# Fitting an antibody to a tail assembly chaperone

The target is a tail assembly chaperone, or possibly one domain of it: MTNILKQFDTVGASNQGAWLHLQLPDNGGPAYLDEAQKKPLRLKIKGPDSDEWTAFQRKAAKKNQDELEEDDNASVDADLFARMTLDTENIPDESGEGTRGKSYDELYQLYLDYKDIRIQALRFVLKRSNFTQPQQSG

The starting binder is an antibody Fv: VH: DVQLQESGPGLVKPSQSLSLTCSVTGYSITSGHYWSWIRQFPGNKLEWMGYISYDGRTYFNPSLKSRFSITRDTSKNQFFLKLNSVTTEDTATYYCTRENSRLRLLEFWGQGTSVTVSS VL: DIQLTQTTSSLSASLGDRVTISCRASQDITAQLNWYQQKPDGTVKLLIYYADLLQSGVPSRFTASGSGRDYSLAISNLEQEDIATYFCQQNDSRPLTFGGGTKLEIK

The predicted pose of the binder on its target:
Amino acid sequence: MTNILKQFDTVGASNQGAWLHLQLPDNGGPAYLDEAQKKPLRLKIKGPDSDEWTAFQRKAAKKNQDELEEDDNASVDADLFARMTLDTENIPDESGEGTRGKSYDELYQLYLDYKDIRIQALRFVLKRSNFTQPQQSG
Amino acid sequence: DVQLQESGPGLVKPSQSLSLTCSVTGYSITSGHYWSWIRQFPGNKLEWMGYISYDGRTYFNPSLKSRFSITRDTSKNQFFLKLNSVTTEDTATYYCTRENSRLRLLEFWGQGTSVTVSS
Amino acid sequence: DIQLTQTTSSLSASLGDRVTISCRASQDITAQLNWYQQKPDGTVKLLIYYADLLQSGVPSRFTASGSGRDYSLAISNLEQEDIATYFCQQNDSRPLTFGGGTKLEIK
Repeated sequence: MTNILKQFDTVGASNQGAWLHLQLPDNGGPAYLDEAQKKPLRLKIKGPDSDEWTAFQRKAAKKNQDELEEDDNASVDADLFARMTLDTENIPDESGEGTRGKSYDELYQLYLDYKDIRIQALRFVLKRSNFTQPQQSG
Repeated sequence: DVQLQESGPGLVKPSQSLSLTCSVTGYSITSGHYWSWIRQFPGNKLEWMGYISYDGRTYFNPSLKSRFSITRDTSKNQFFLKLNSVTTEDTATYYCTRENSRLRLLEFWGQGTSVTVSS
Repeated sequence: DIQLTQTTSSLSASLGDRVTISCRASQDITAQLNWYQQKPDGTVKLLIYYADLLQSGVPSRFTASGSGRDYSLAISNLEQEDIATYFCQQNDSRPLTFGGGTKLEIK
């Protein structure tokens, strides 16, 4: 396996995921739990060539019982990103006293409750350059 | 290459119906996405009119109420706009678009066709 | 409906200049704002999506930014081909809505 050919493995890079450092809303900078900026709020998310994203893009019909797409988008997107999120770092739980794990239920609720985070995840996945194989260096 | 081309009459009389066709090449309208109509009034104002989905569901701008419908002919890979009871305020350039159904992006646009509503 | 306001309806600039076009939404649209270029012949293409993501094939001299209600498009090193009208458009909710457009002329 040559180093240059590994750079073409976009499926592998997408399945490995990359860290999104959450931004504060309203033009705020990167989010931290602490003033010393040693505890970044981060989510490790799979990329656009992952199985989850590819299936989401190809899915034919969502359903036919409800045509209110705005409400469906929140729960559909929360489900998607909960399945695409591999890990968390310093994400507060609902109480604010602990941190969230990476279980589906905790992630689903995070993405459902916080539209800003959901959209940051979407924009992160849409930028393909976030998901590149590490380059070899001397 | 996905291409969209609008066609239809350039002149319609008030109180009649406007009918336009969008012919699509390079992608089957049943394979994905939403197939939308946009119009641009004199003075540049753009209005999203609505879509027909790859599976035939429709959603219309409430401002058009019951005057507007979108249908399709999947064997010809075409979709259609029908706007009833037109007035001079419906004078516009009409565009058909492929709207990414998951991202809500109007990625591909037709060339546009000018329609004047006049006696 | 979400209203988008482009307060500048036209701009005149010289080749090589940098211009900035603003768009303000009537409510927070969480970076769900896109930019389109309409050439004088009426052809329309997507330039920027989700506030700052550059569409494939669009020159890097186009950049954009914004969050909440306030968004901007910047064009650097203006070229003759940039003569167009630029529209912002939100896709936070339906109906999809557009700004009034900013016409760019180059001397």

The light chain begins against a target helix bearing K115, I119, L122, R123 and L126, a mix of positive charge and hydrophobic surface. The heavy chain reaches L126 too, along with F56 and A61 on another helical stretch.

All structures and changes in binding here come from computation, with nothing measured. Numbering runs sequentially along each chain. Antibody residues are marked heavy-chain or light-chain, and the rest belong to the target. Each variant is built on, and compared with, the best design so far.

## Around I119 and L126

What happens with light-chain Q32L and N91L? The glutamine rests against I119, while the asparagine has no steady partner.

Prediction: The variant ranks lower. The first leucine keeps the I119 contact, the second finds nothing, and light-chain T30 loses K115. The added hydrophobic surface apparently gains little.

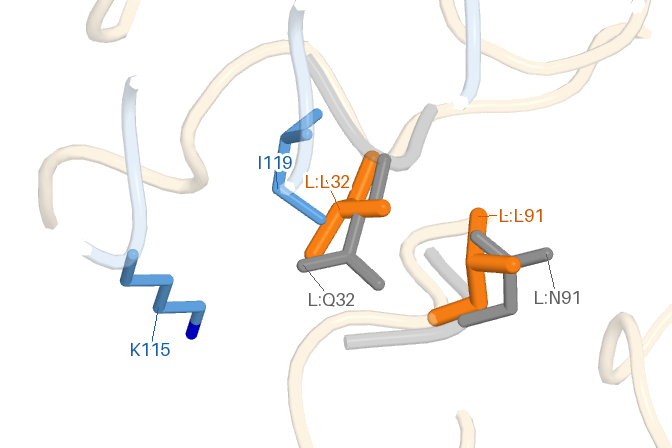
Light-chain Q32L and N91L near K115 and I119, with old side chains gray, new ones orange and target residues blue. Throughout, dashed lines are the polar contacts of just the one model drawn; the discussion ignores those that don't recur across predictions.

How about light-chain A31G and Q32E, where the old residues touch R123 and I119 respectively?

Prediction: The effect is strongly negative. The pose shifts, glycine only grazes R123, and glutamate stays on I119. Losing a methyl group and putting charge against a hydrocarbon side chain may both cost something.

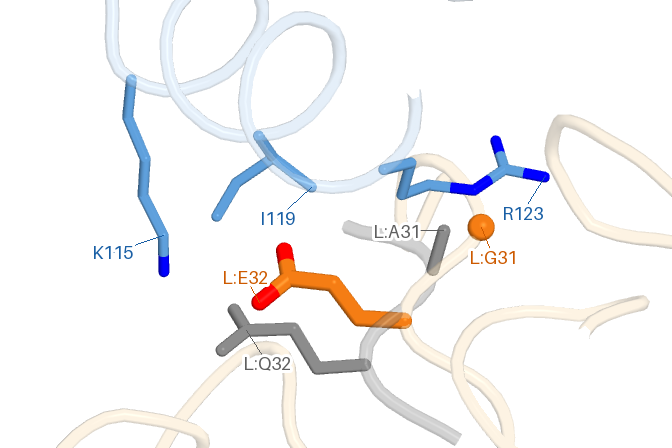
Light-chain Q32E and A31G with K115, I119 and R123.

What if heavy-chain Y51D and L103D join light-chain S93D? Only the leucine has a steady contact, with L126.

Prediction: This comes out far behind. Heavy-chain D51 hydrogen-bonds to Q65, but D103 has no partner, and the shifted light chain loses contacts with I119 and L126. Aspartate is probably a poor match for that hydrophobic patch.

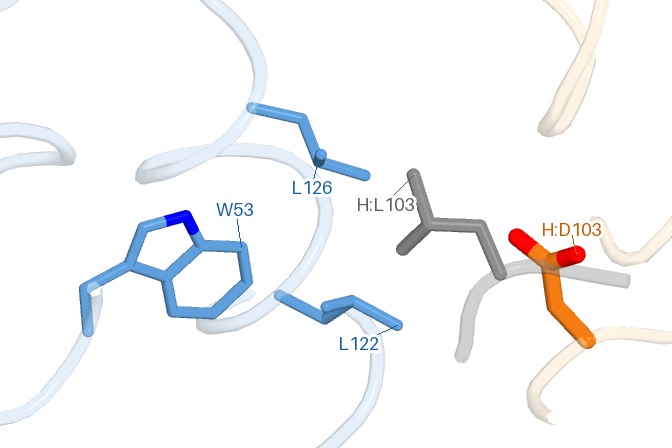
Heavy-chain L103D with W53, L122 and L126.

Do heavy-chain Y51N and R102K with light-chain Y49T and A51V make a difference? The arginine lies on F56, the light-chain tyrosine on L126, and the alanine brushes R123. The heavy-chain tyrosine has no steady partner.

Prediction: The ranking is about level, so nothing is kept. In a shifted pose, lysine holds F56 and bonds to the K59 backbone, valine settles on R123, and threonine loses L126. Gains and losses may cancel.

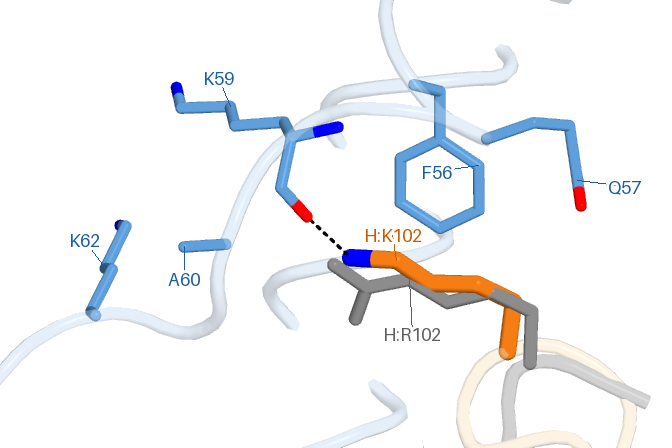
Heavy-chain R102K with F56, K59 and nearby target residues.

What of heavy-chain R104L and light-chain L53D? The arginine skims N73, and the leucine lies against L126 and K127.

Prediction: It ranks much lower, with no reliable pose to inspect. One possible cause is the loss of hydrophobic cover for L126.

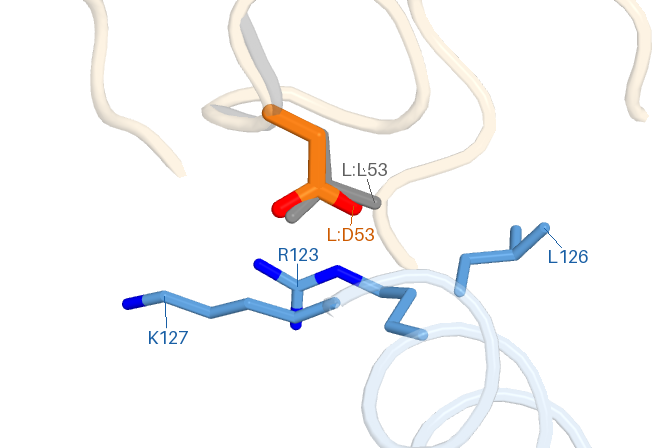
Light-chain L53D laid onto the earlier pose, beside R123, L126 and K127.

## From F56 into the loop

How do heavy-chain R57H and light-chain Q32F fare? The arginine just reaches E67, and the glutamine sits on I119.

Prediction: They fall far behind, in a different pose. Histidine meets K62, K63 and N64, while phenylalanine lands on L122. The ring may be too bulky for the spot beside I119, though neither change is tested alone.

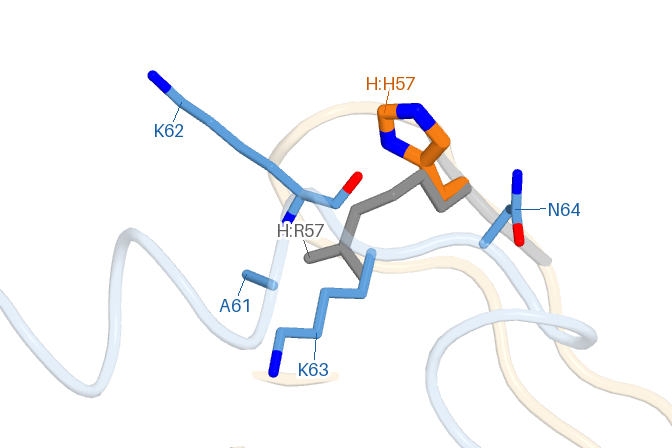
Heavy-chain R57H near K62, K63 and N64, with the old binder laid onto the new pose.

What about heavy-chain G32N and Y54Q? The glycine has no steady contact, and the tyrosine leans on A61.

Prediction: The variant ranks higher, and both changes carry forward. Asparagine hydrogen-bonds to the Q57 backbone and rests on R58, while glutamine meets A60. Giving the glycine position a polar side chain may help, though the credit cannot be divided.

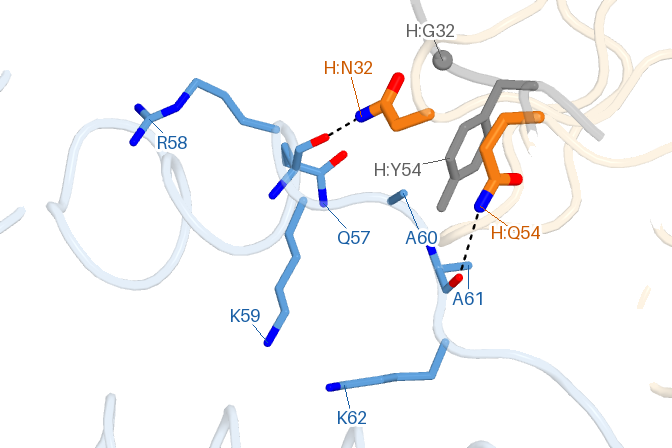
Heavy-chain Y54Q and G32N along target residues Q57 to K62.

Where do heavy-chain S53Y and R102Y with light-chain Q32I lead? Serine has no steady partner, and glutamine touches I119. Arginine now lies on F56 and A61 and bonds to the backbone of F56, K59 and A60.

Prediction: The effect is positive, and all three are kept. The pose shifts. Heavy-chain Y53 lies against K63 and L68 and bonds to the backbone of A60, A61 and K63. Heavy-chain Y102 rests on F56 and hydrogen-bonds to D77, while isoleucine keeps I119. Tyrosine offers a ring for packing and a hydroxyl for bonding, which likely suits these mixed surfaces.

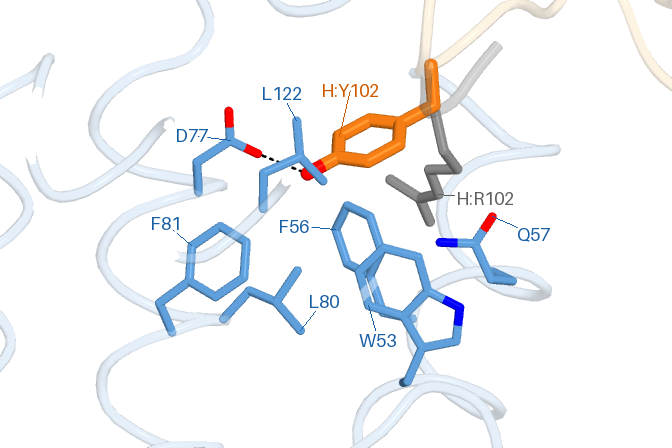
Heavy-chain R102Y with F56, D77 and surrounding target residues.

## R123 and the L68 to D71 stretch

What follows from heavy-chain L103V with light-chain D52Y and S93D? Leucine covers L122 and L126, aspartate forms a salt bridge with R123, and serine touches D71.

Prediction: The variant drops far down the ranking and has no dependable pose. It shortens a hydrophobic side chain, removes a charge pair and puts an acid near D71, any of which could hurt.

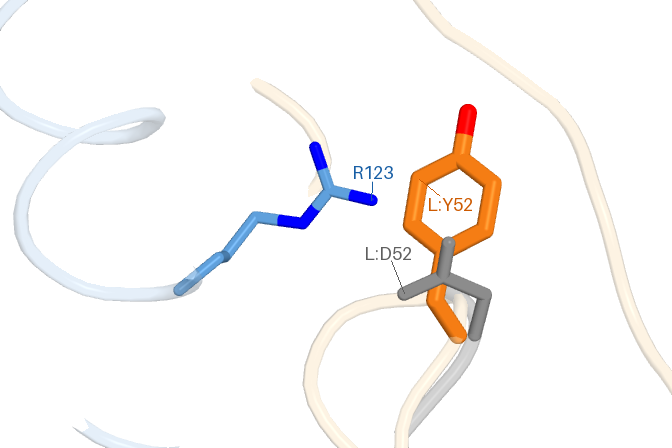
Light-chain D52Y laid onto the earlier pose, beside R123.

And heavy-chain Y53A and R57Y with light-chain Y49P and Y50R? Both heavy-chain residues touch L68 and bond to the K63 backbone. Light-chain Y49 meets L126, and light-chain Y50 lies on L122 and R123.

Prediction: This ranks much lower, and its placement is uncertain. Ring packing is probably lost on both chains, and the new arginine may repel R123.

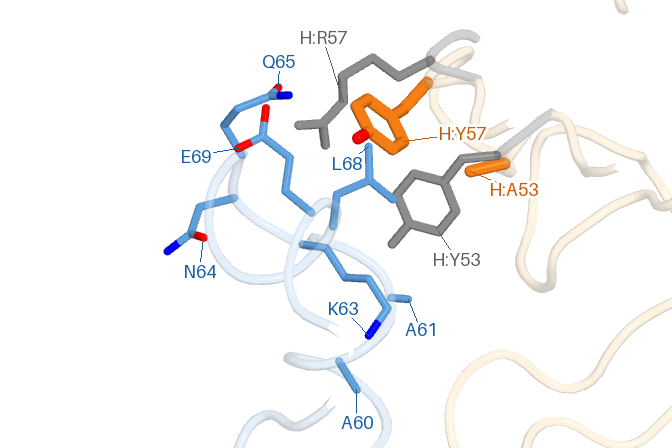
Heavy-chain R57Y and Y53A laid onto the earlier pose, near K63, Q65 and L68.

How does heavy-chain S101V do with light-chain D52H, L53N and R94K? The serine's backbone bonds to K63, aspartate pairs with R123, and leucine touches R123, L126 and K127. Arginine bonds to the backbone from L68 to E70 and pairs with D71.

Prediction: The effect is strongly negative, and no trustworthy pose emerges. The R123 salt bridge is again a suspect. Lysine also keeps arginine's charge without its broad, flat hydrogen-bonding group.

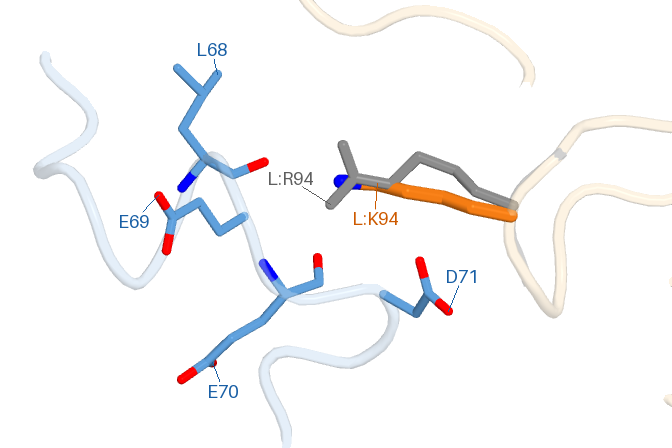
Light-chain R94K laid onto the earlier pose, beside L68, E69, E70 and D71.

## The K115 to R123 face and its neighbors

What do heavy-chain Y34M and Q54Y with light-chain A31Y and N91S bring? Tyrosine touches K63 and L68, glutamine bonds to the A61 backbone, alanine meets R123, and asparagine has no steady partner.

Prediction: The variant comes out ahead, and all four changes stay. Light-chain Y31 spreads across Q23, D116, I119, Q120 and R123, hydrogen-bonding to D116 and Q120. The restored heavy-chain Y54 rests on A61 and keeps the backbone bond, methionine only brushes L68, and heavy-chain R104 engages E70 and D71. Filling the space beyond the small alanine is a plausible contributor.

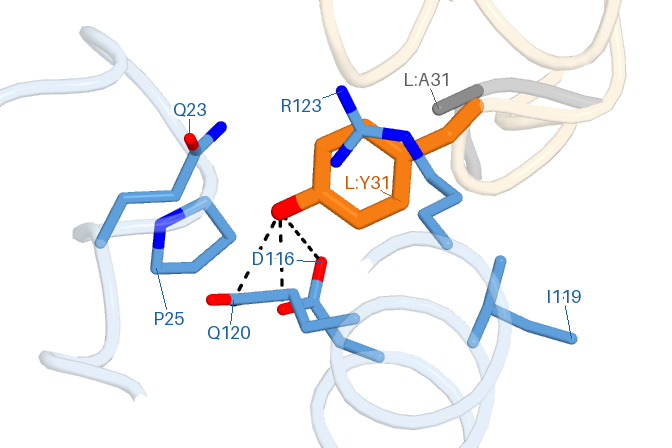
Light-chain A31Y with Q23, D116, I119, Q120 and R123.

What happens with light-chain Y31F, I32K, A51P and R94K? Tyrosine holds that broad patch, isoleucine touches I119, alanine grazes R123, and arginine bonds with L68 and D71.

Prediction: It ranks far lower, in a shifted pose. Phenylalanine keeps I119 and R123 but has no hydroxyl for D116 and Q120. Light-chain K32 loses I119, and K94 only skims E69. These losses probably add up.

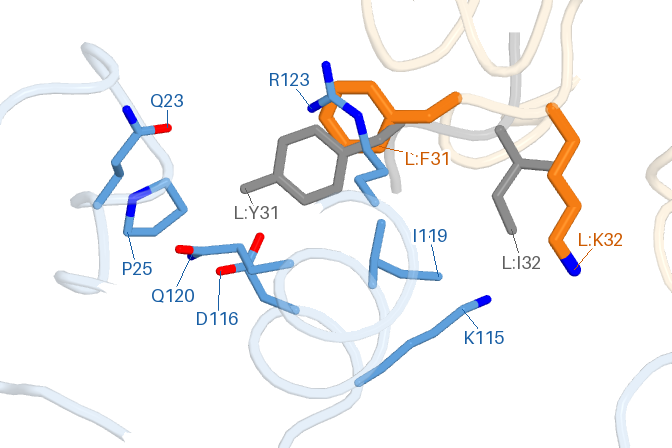
Light-chain Y31F and I32K near D116, I119, Q120 and R123.

What about just light-chain A51Q and R94I, replacing the alanine near R123 and the arginine bonded to L68 and D71?

Prediction: The pair comes out far behind, without a settled pose. Isoleucine's side chain cannot hydrogen-bond to the loop, though glutamine might also crowd R123.

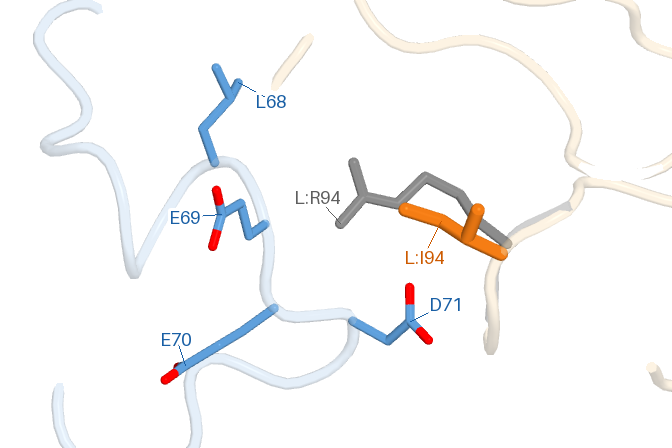
Light-chain R94I laid onto the earlier pose, beside L68 to D71.

How do heavy-chain Y102V and light-chain Y50D and D92H fare? The first tyrosine meets F56 and D77, the second meets L122 and R123, and aspartate pairs with K115.

Prediction: The effect is large and negative, leaving the pose unresolved. Removing two rings and a charge pair likely strips away too much support.

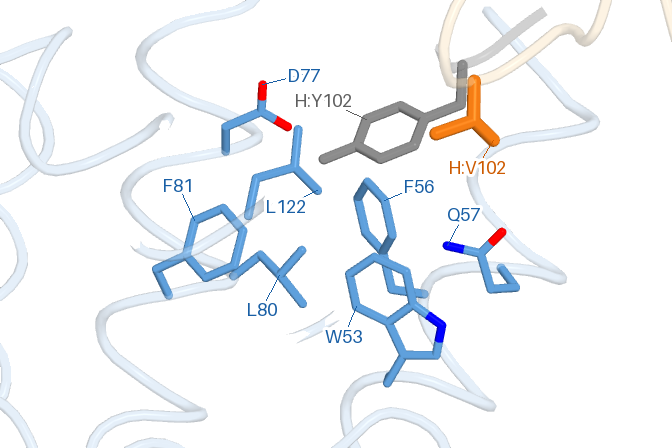
Heavy-chain Y102V laid onto the earlier pose, near F56 and D77.

What comes of heavy-chain N32I and light-chain D92T? Asparagine now only brushes A61, while aspartate forms the K115 salt bridge.

Prediction: This variant ranks lower. Isoleucine settles on A61, but heavy-chain Y54 loses its hold there, and threonine merely grazes K115 and D71. The new packing seems not to repay those losses.

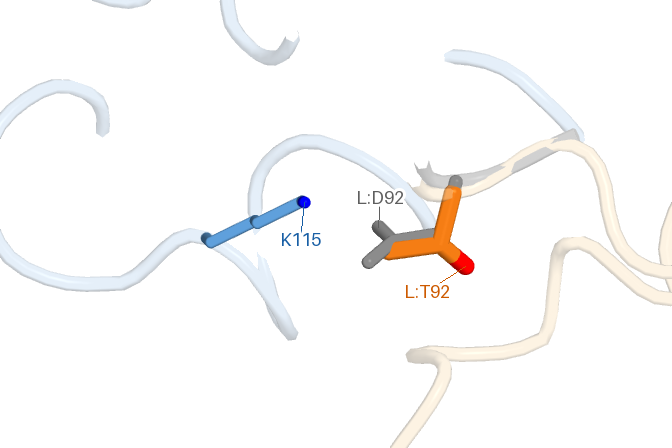
Light-chain D92T beside K115.

## What this target wants

The best design overall carries heavy-chain G32N, Y34M, S53Y and R102Y with light-chain A31Y, Q32I and N91S. It ranks far above the start in the prediction, with a confidently modelled interface.

Its sequence is: VH: DVQLQESGPGLVKPSQSLSLTCSVTGYSITSNHMWSWIRQFPGNKLEWMGYIYYDGRTYFNPSLKSRFSITRDTSKNQFFLKLNSVTTEDTATYYCTRENSYLRLLEFWGQGTSVTVSS VL: DIQLTQTTSSLSASLGDRVTISCRASQDITYILNWYQQKPDGTVKLLIYYADLLQSGVPSRFTASGSGRDYSLAISNLEQEDIATYFCQQSDSRPLTFGGGTKLEIK

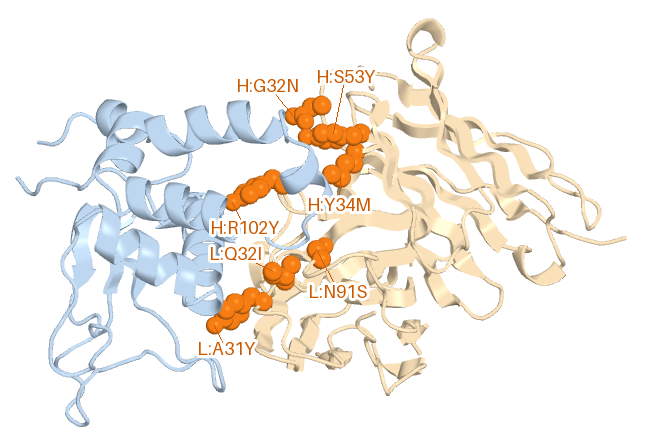
The final complex, with the target pale blue, the binder pale orange and side chains that differ from the start as orange spheres.

Every variant combines changes, so the lessons for single positions are inferences. The predictions favor tyrosine where packing and hydrogen bonding meet: light-chain 31 by D116 and Q120, light-chain 50 by L122 and R123, heavy-chain 102 by F56 and D77, and heavy-chain 53 and 54 around A61. They favor aliphatic side chains at light-chain 32 for I119, and at light-chain 53 and heavy-chain 103 for L126.

Among charged residues, they favor aspartates at light-chain 52 and 92, opposite R123 and K115, and arginines at heavy-chain 57 and 104 and light-chain 94, along the K63 to D71 stretch. They weigh against putting charge on I119 or L126, giving up those salt bridges, or trading the well-placed rings and arginines for smaller side chains.